# Antibody variants against a helix-turn-helix regulator

A phenylalanine projected from a loop of the target, a helix-turn-helix transcriptional regulator from Enterobacteriaceae, and both chains of an antibody Fv gathered around it. Lysine and arginine side chains lay nearby. All structures and effects on binding described here came from computation, not experiment.

Target sequence: MNNKKETCYIKAHIERHDITVHVWISASLTEAECSVLELLLKGYNITQISKSRFRSIKTVSFQKYKIYKKLGIHNDITFWVDISLSPYVRIKFSGKDSTFKKCILPCPNYISMQ

Starting Fv: VH: QVQLQESGPGLVKPSETLSLTCTVSGFSDSKPNSHWVRQAPGKGLEWLGVINHELETKYNTPFTSRLTISVDTSKNQFSLKLSSVTAADTAVYYCARLSGPVIQHWGQGTLVTVSS VL: EIVLTQSPDFQSVTPKEKVTITCRASQSVNNDLHWYQQKPDQSPKLLIKHASTLLSGIPSRFSGSGSGTDFTLTINSLEAEDAATYYCQQDDNFPFTFGQGTKLEIK

Predicted starting complex, target first:
């Protein structure tokens, strides 16, 4: 069975919260776009990504635009909501506290944390 | 916590190559940029260079012809080689890594003396 | 290359006094200016990132200000353990550079 997904898997540690995010992407991201997305998940802005990847701000900005368009992310402010609800993205959080409280009651369980 | 430890010979002869390794522990899936910084005795900090996740490097201008920073992708290690050393290269050498976008995690430093 | 010039190079300070260290960049580094403390025989320790953001675990007597080319580190009530050398560092552009350092001693 060929896997028609151009699957990008990202495992990123978010140091501020001591938590690992796992992201599976079914959209066709390039290798560079996956690398940029990993840094976006860690909270890097365009300037910081430019310095980290040794690429121009124009290049990184264009790559970020492509990622947002491919995943249905509208802007930086809505990044986490949009990526969490994207039909192309599955997200799972894990960390030292494996008993993460799901936001099921009294809030909707739209984001899986486990 | 991330821990970094420099290792290598403490004495290097002039004109030879200084070679150091930084071993990283406590953090398996972080891919921060890896830096080398040195400090001559009684002097200030001097940034040497960086290697990113894609194994691309940036070196400080005086070192572009002599400095090589590399990563062992099968180990959690990165390395420094500085060729054609002189007494001016005597310094404490630090490896360092980012926490987020800023250099925060430093090794304890290792003194390398260049002497005949 | 962006040169960072600190002032003063050295200062002997009485405990409880306010200490101000300046860092001037040869061109704008926006807010990409960071402050490190280095005690004798120790590695540098990050105190303040992005000009003014105090790291977790750093005493509130430390503060930073400035943007562009002129930056200041302030210690509002100096403690004996603050005797150290302080460096500013920019990562706005390659190569990364450090200031020459400011050594504080207790008098």
């Amino acid at each position: 069975m060929n896997n028609k997904k151009e699957t990008c898997y990202i495992k990123a540690h978010i140091e501020r919260h001591d938590i690992t995010v796992h992201v599976w992407i079914s959209a066709s991201l390039t290798e560079a776009e996956c690398s940029v997305l990993e840094l976006l998940l860690k909270g890097y802005n365009i300037t910081q990504i430019s310095k980290s990847r040794f690429r121009s701000i124009k290049t990184v900005s264009f790559q970020k635009y492509k990622i947002y368009k491919k995943l249905g992310i509208h802007n930086d402010i809505t990044f986490w909501v949009d990526i969490s609800l994207s039909p192309y993205v599955r997200i799972k959080f894990s960390g030292k506290d494996s008993t993460f409280k799901k936001c099921i009651l009294p809030c909707p369980n739209y984001i899986s944390m486990q | 916590q991330v821990q970094l430890q420099e290792s290598g010979p403490g004495l290097v002869k002039p004109s030879e190559t200084l070679s150091l390794t930084c071993t990283v522990s406590g953090f398996s899936d972080s891919k921060p940029n890896s830096h080398w910084v040195r400090q001559a005795p009684g002097k200030g900090l001097e940034w040497l260079g960086v290697i990113n996740h894609e194994l691309e490097t940036k070196y400080n201008t005086p070192f572009t012809s002599r400095l090589t920073i590399s990563v062992d992708t099968s180990k959690n290690q990165f390395s420094l080689k500085l060729s054609s050393v002189t007494a001016a290269d005597t310094a404490v050498y630090y490896c360092a890594r980012l926490s987020g976008p800023v250099i925060q995690h430093w090794g304890q430093g290792t003194l390398v003396t260049v002497s005949s | 290359e962006i040169v960072l010039t600190q002032s003063p190079d050295f200062q002997s300070v009485t405990p409880k006094e306010k200490v101000t260290i300046t860092c001037r960049a040869s061109q704008s580094v926006n807010n990409d200016l960071h402050w490190y403390q280095q005690k004798p025989d120790q590695s540098p320790k990050l105190l303040i990132k992005h000009a003014s953001t105090l790291l977790s675990g750093i005493p509130s007597r430390f503060s930073g200000s400035g943007s562009g080319t002129d930056f200041t580190l302030t210690i509002n009530s100096l403690e004996a353990e603050d005797a150290a050398t302080y460096y500013c560092q920019q990562d706005d552009n390659f190569p990364f550079t450090f200031g020459q350092g400011t050594k504080l001693e207790i008098k």

That phenylalanine was target F54. Numbering runs sequentially along each chain shown, without an antibody numbering scheme. Each mutant was built on and compared with the parent sequence, meaning the best design up to that point.

## Heavy-chain K58Q

Once heavy-chain K58Q was made, the Fv was predicted to grip the target more loosely than the parent sequence did. Lysine and glutamine both rested against target F54 from this CDR-H2 position, so the contacts did not explain the loss. Lysine stayed.

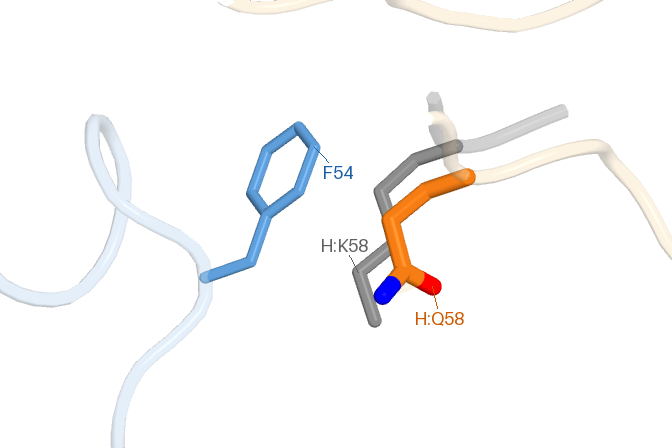
Heavy-chain K58Q beside target F54, with the old side chain gray, the new one orange and the target's residues blue. These views use one predicted model apiece and draw its polar contacts as dashes; only those that persist from model to model count as bonds in the text.

## Heavy-chain L98V and G100N

For the mutant with heavy-chain L98V and G100N, binding was expected to be stronger than the parent sequence's. In CDR-H3, position 98 only grazed target Y44 with either side chain, while asparagine at 100 gave up glycine's backbone hydrogen bond to that tyrosine.

Elsewhere, heavy-chain S30 gained a hydrogen bond to target E38, although heavy-chain D29 brought a like charge near that glutamate. Hydrogen bonds from heavy-chain N52 to target S52 and from light-chain D91 to target K51 disappeared. These mixed changes offered no clear explanation, and this mutant alone could not separate the substitutions. Both were carried forward.

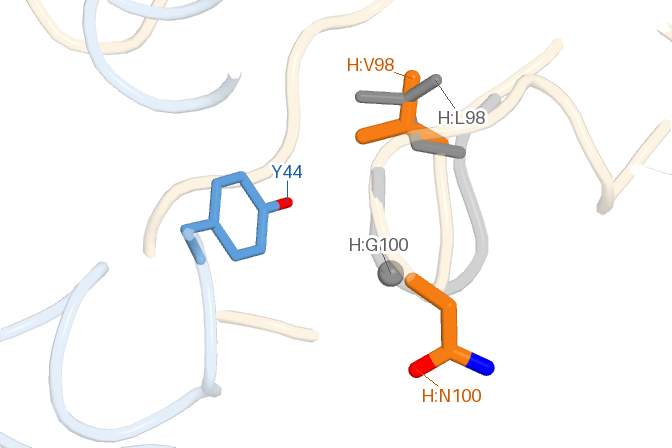
Heavy-chain L98V and G100N near target Y44.

## Light-chain F94Y

Consider light-chain F94Y, which improved predicted binding. The CDR-L3 ring still lay against target F54, and tyrosine added a hydrogen bond to the backbone of target K51. Its hydroxyl probably supplied a polar anchor without sacrificing aromatic packing. The substitution joined the parent sequence.

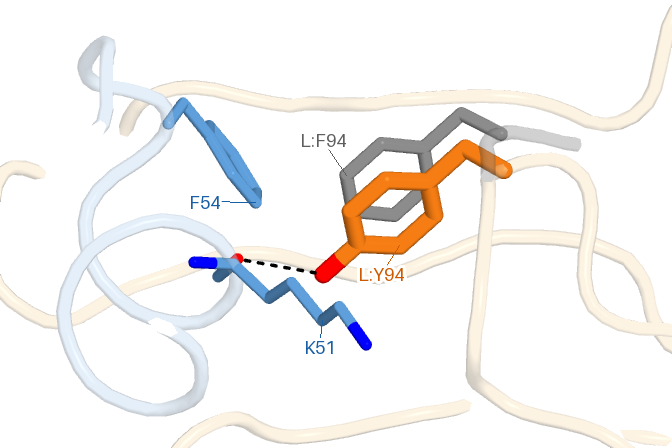
Light-chain F94Y with target K51 and F54.

## Heavy-chain H53A

Carrying heavy-chain H53A, the Fv was modelled as binding better than the parent sequence. The CDR-H2 histidine had merely brushed target S35, and alanine made no lasting contact. Removing a bulky polar group that contributed little may have helped the loop settle, though no new contact accounted for the gain. Alanine was kept.

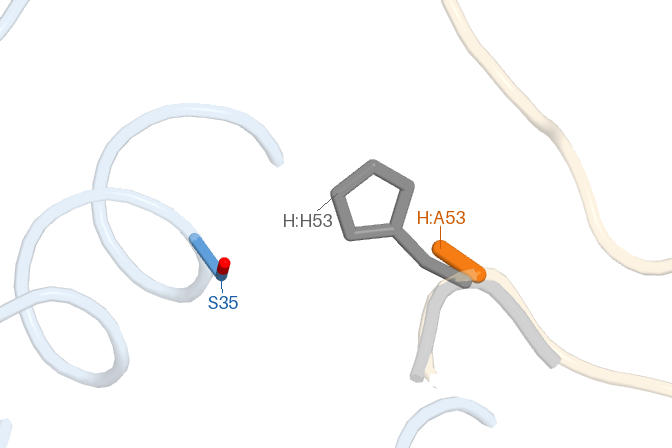
Heavy-chain H53A near target S35.

## Heavy-chain N33Y

With heavy-chain N33Y in place, the predicted grip was looser than the parent sequence's. In CDR-H1, asparagine had nestled against target S52 and hydrogen-bonded to its backbone. Tyrosine found no stable contact, perhaps because its ring could not fit the same space.

Light-chain D92 also lost its backbone hydrogen bond and salt bridge to target K51. A new salt bridge from heavy-chain K31 to target E38 and a backbone hydrogen bond between light-chain D91 and target K51 apparently did not compensate. Asparagine remained.

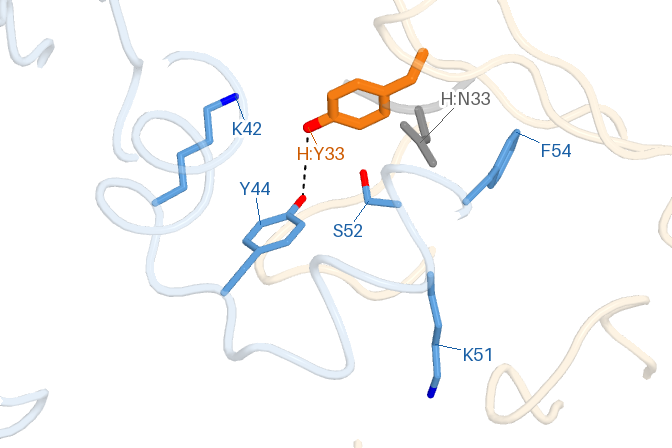
Heavy-chain N33Y among target K42, Y44, K51, S52 and F54.

## Heavy-chain N100G

For the heavy-chain N100G mutant, expected binding was on par with the parent sequence's. Glycine restored the backbone hydrogen bond to target Y44, whereas asparagine only skimmed target K42 and Y44. The tie suggested that heavy-chain L98V had been the useful half of the earlier pair. The parent sequence kept asparagine.

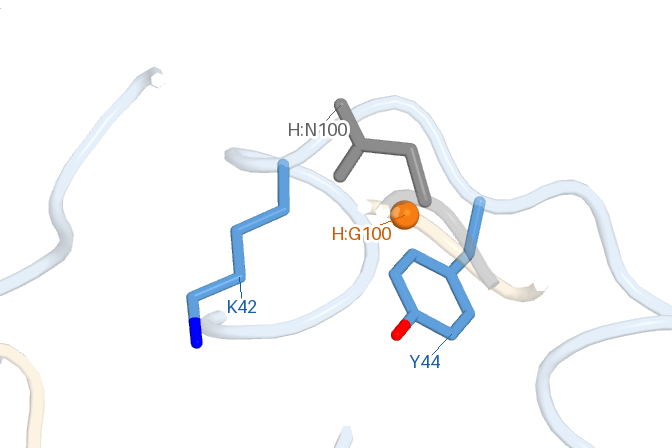
Heavy-chain N100G with target K42 and Y44.

## Heavy-chain E56D and V98L

Consider heavy-chain E56D and V98L, which together worsened computed binding. Aspartate at CDR-H2 position 56 preserved both the packing against target F54 and the salt bridge with target R55. Leucine at 98, like valine, hardly reached target Y44, and light-chain D91 gained a backbone hydrogen bond to target K51.

The shorter acid might have made its contacts with poorer geometry, or leucine might have suited CDR-H3 less well. The contacts did not settle which, and neither substitution was retained.

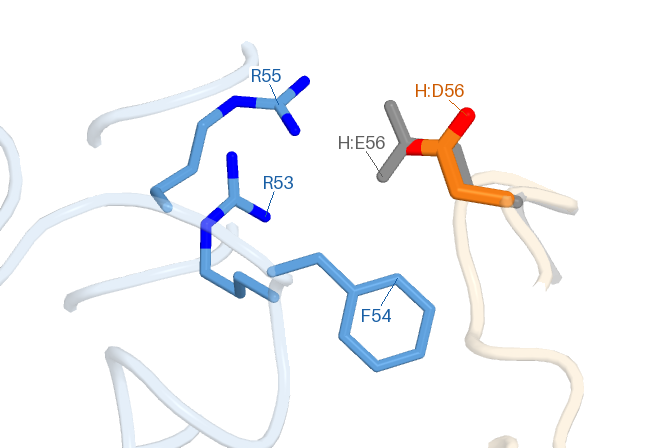
Heavy-chain E56D beside target R53, F54 and R55.

## Heavy-chain E54K

Carrying heavy-chain E54K, the Fv was predicted to bind worse than the parent sequence. The CDR-H2 glutamate had formed a salt bridge with target R53, while lysine made only glancing contact with target R53 and R55. Reversing the charge probably replaced attraction with repulsion, outweighing a backbone hydrogen bond gained between light-chain D91 and target K51. Glutamate stayed.

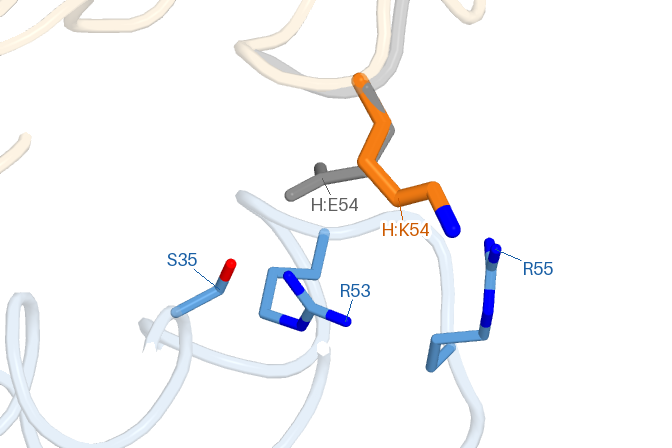
Heavy-chain E54K with target S35, R53 and R55.

## Light-chain D92L

Once light-chain D92L was made, the modelled grip was about as tight as the parent sequence's. Leucine in CDR-L3 surrendered aspartate's salt bridge and backbone hydrogen bond to target K51, but neighbouring light-chain D91 picked up both. One acid seemed able to cover for the other, even though packing was lost between light-chain Y94 and target K51 and between heavy-chain H105 and target E15. The substitution was not adopted.

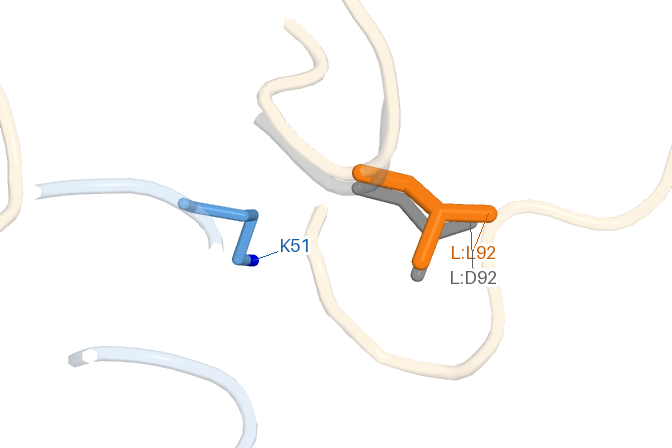
Light-chain D92L beside target K51.

## Heavy-chain N33Q

For the heavy-chain N33Q mutant, binding was expected to be weaker than the parent sequence's. Glutamine still touched and hydrogen-bonded to target S52, but no longer through that serine's backbone. Its extra methylene probably displaced the amide, which, together with the tyrosine result, suggested a need for a short side chain. Heavy-chain K31 gained packing against target E38 and light-chain D91 a backbone hydrogen bond to target K51, yet asparagine held its place.

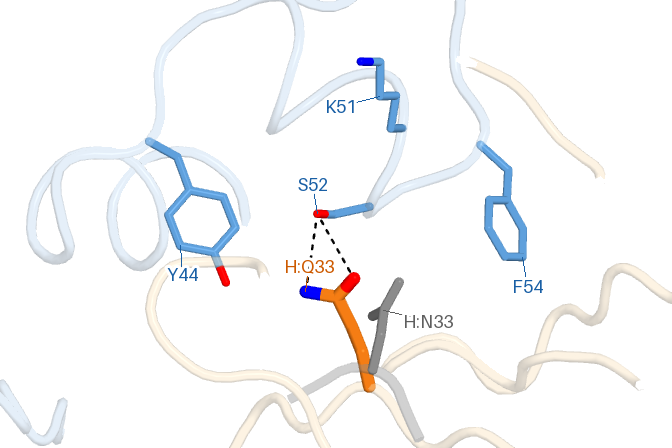
Heavy-chain N33Q among target Y44, K51, S52 and F54.

## Heavy-chain K58L

Consider heavy-chain K58L, which weakened predicted binding. Leucine lay against target F54 as lysine had, so a hydrophobic surface beside the ring did not appear sufficient. The parent sequence was unchanged.

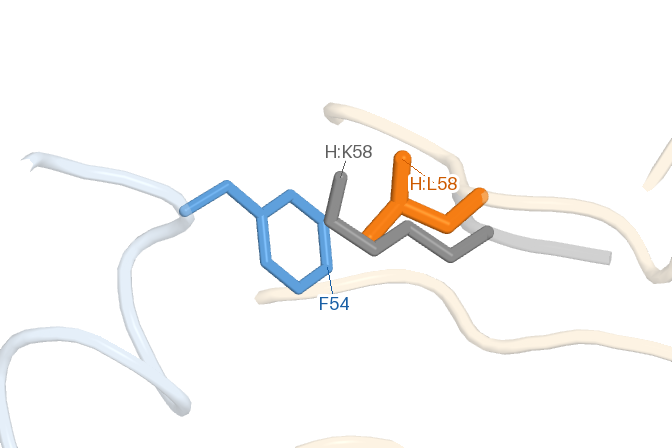
Heavy-chain K58L beside target F54.

## Heavy-chain F27N

Carrying heavy-chain F27N, the Fv was computed to bind much like the parent sequence. The CDR-H1 phenylalanine had leaned on H13 in a target strand, and asparagine made no persistent contact. That ring pairing therefore seemed to contribute little. Phenylalanine was left in place.

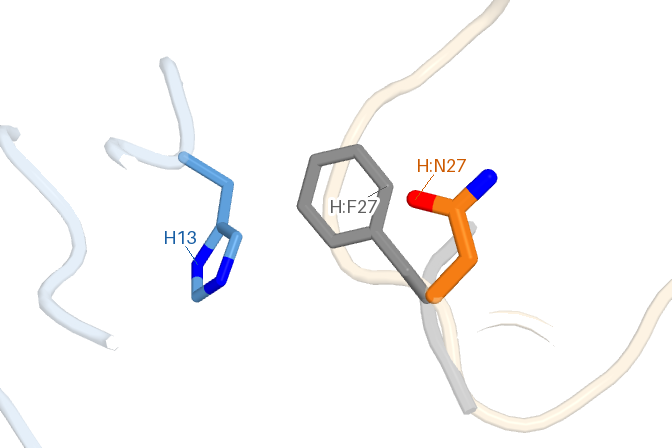
Heavy-chain F27N near target H13.

## Heavy-chain K58V

After heavy-chain K58V was made, the Fv was predicted to hold the target more loosely than the parent sequence did. Valine also maintained contact with target F54. Glutamine, leucine and valine all lacked lysine's reach and positive charge, so either property might have mattered, although the contacts could not show which. Lysine was retained.

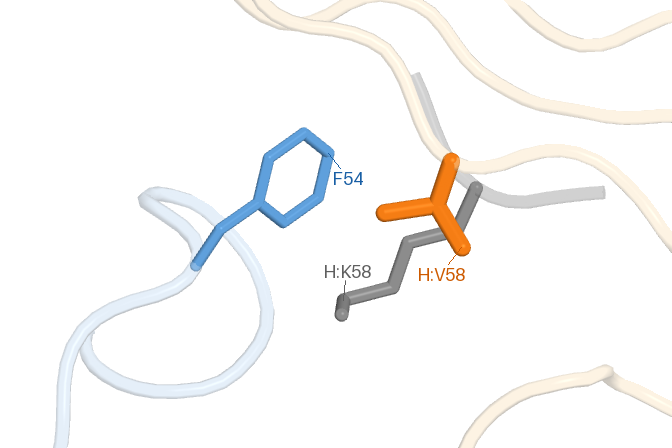
Heavy-chain K58V beside target F54.

## Light-chain Y94F

For the light-chain Y94F mutant, expected binding fell below the parent sequence's. Phenylalanine still met target F54 but lost both the packing against target K51 and the hydrogen bond to its backbone. Because the two side chains differed only by a hydroxyl, this reversal supported that group's proposed role as an anchor. Tyrosine stayed.

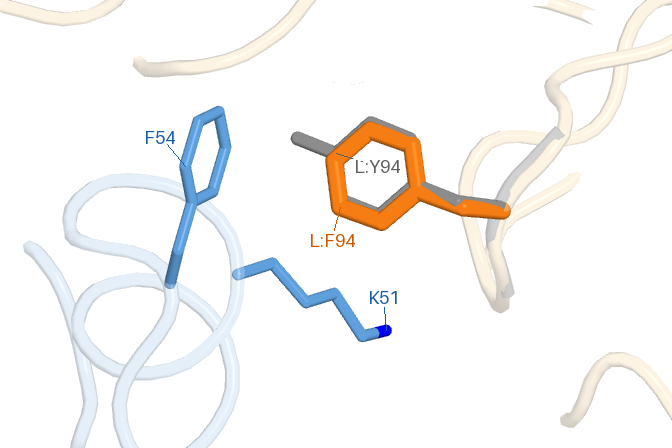
Light-chain Y94F with target K51 and F54.

## Heavy-chain F27Y

Consider heavy-chain F27Y, which left predicted binding about the same. Tyrosine rested on target H13 as phenylalanine had, and here the added hydroxyl gained no hydrogen bond to the target. The substitution was not carried forward.

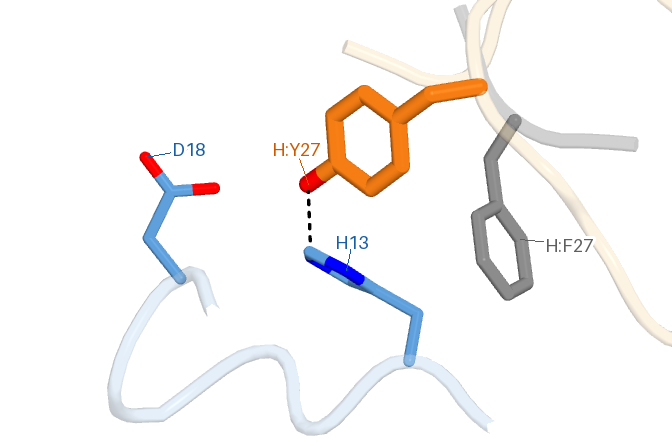
Heavy-chain F27Y with target H13 and D18.

## Heavy-chain V98T and N100G

Carrying heavy-chain V98T and N100G, the Fv was modelled as binding worse than the parent sequence. Threonine, like valine, scarcely met target Y44, while glycine recovered its backbone hydrogen bond to that residue. Light-chain D91 gained a backbone hydrogen bond to target K51, and heavy-chain H105 lost its packing against target E15.

Since N100G alone had been neutral, V98T was the likelier cause. Threonine resembled valine in shape but put a hydroxyl in place of a methyl, perhaps unsettling nonpolar packing that supported CDR-H3. Neither substitution was kept.

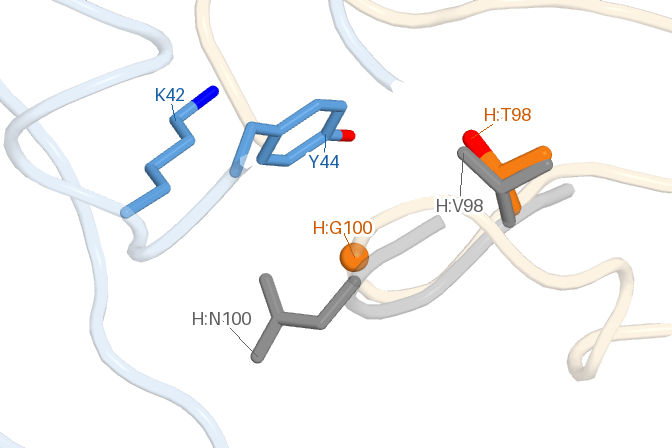
Heavy-chain V98T and N100G near target K42 and Y44.

## Heavy-chain E56W

Once heavy-chain E56W was made, the computed grip was looser than the parent sequence's. Tryptophan lay against target F54 and R55 but could not reproduce glutamate's salt bridge to the arginine. Heavy-chain N52 gained a hydrogen bond to the backbone of target R53, while heavy-chain F27 and H105 lost packing against target H13 and E15, respectively. The missing charge and the added bulk may both have contributed. Glutamate remained.

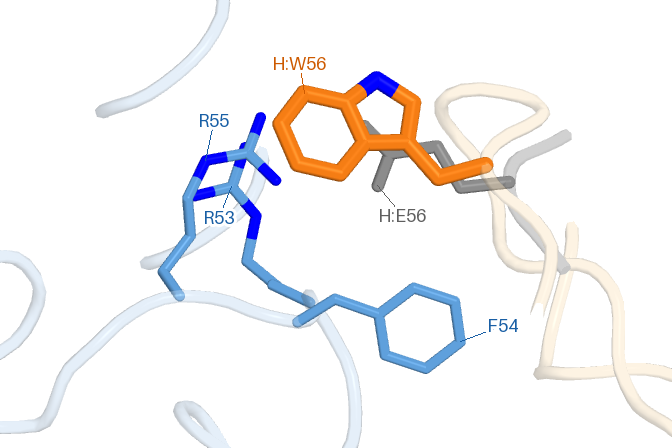
Heavy-chain E56W beside target R53, F54 and R55.

## The highest-ranked design

The best design combined heavy-chain H53A, L98V and G100N with light-chain F94Y. Its predicted binding was far better than the starting Fv's, and its interface was modelled with confidence.

Final Fv: VH: QVQLQESGPGLVKPSETLSLTCTVSGFSDSKPNSHWVRQAPGKGLEWLGVINAELETKYNTPFTSRLTISVDTSKNQFSLKLSSVTAADTAVYYCARVSNPVIQHWGQGTLVTVSS VL: EIVLTQSPDFQSVTPKEKVTITCRASQSVNNDLHWYQQKPDQSPKLLIKHASTLLSGIPSRFSGSGSGTDFTLTINSLEAEDAATYYCQQDDNYPFTFGQGTKLEIK

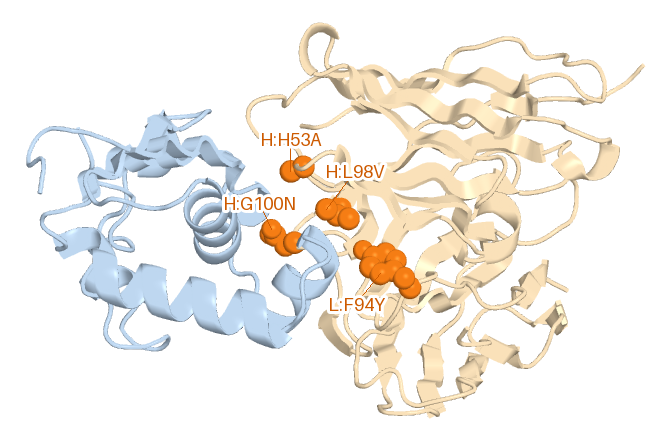
The whole final complex, with the target pale blue, the binder pale orange and side chains that differ from the start shown as orange spheres.

## What this target wanted from a binder

The predictions favored an interface centered on target K51 through R55. Heavy-chain V50, N52, E56 and K58 surrounded target F54 together with light-chain Y94, whose tyrosine also bonded to the backbone of target K51. Acids suited the surrounding positive charges: heavy-chain E54 paired with target R53, heavy-chain E56 with target R55, and light-chain D32 and D92 with target K51. Light-chain D92 appeared replaceable when its acidic neighbour took over.

On the heavy chain, the predictions preferred a short amide at 33 to meet the backbone of target S52, and lysine at 58. They also favored alanine at 53 and probably valine at 98, despite little direct contact, while positions 27 and 100 tolerated the alternatives tried.

They argued against enlarging heavy-chain N33, reversing the charge of heavy-chain E54, putting tryptophan at heavy-chain 56, swapping heavy-chain K58 for a shorter neutral residue, or removing the hydroxyl of light-chain Y94.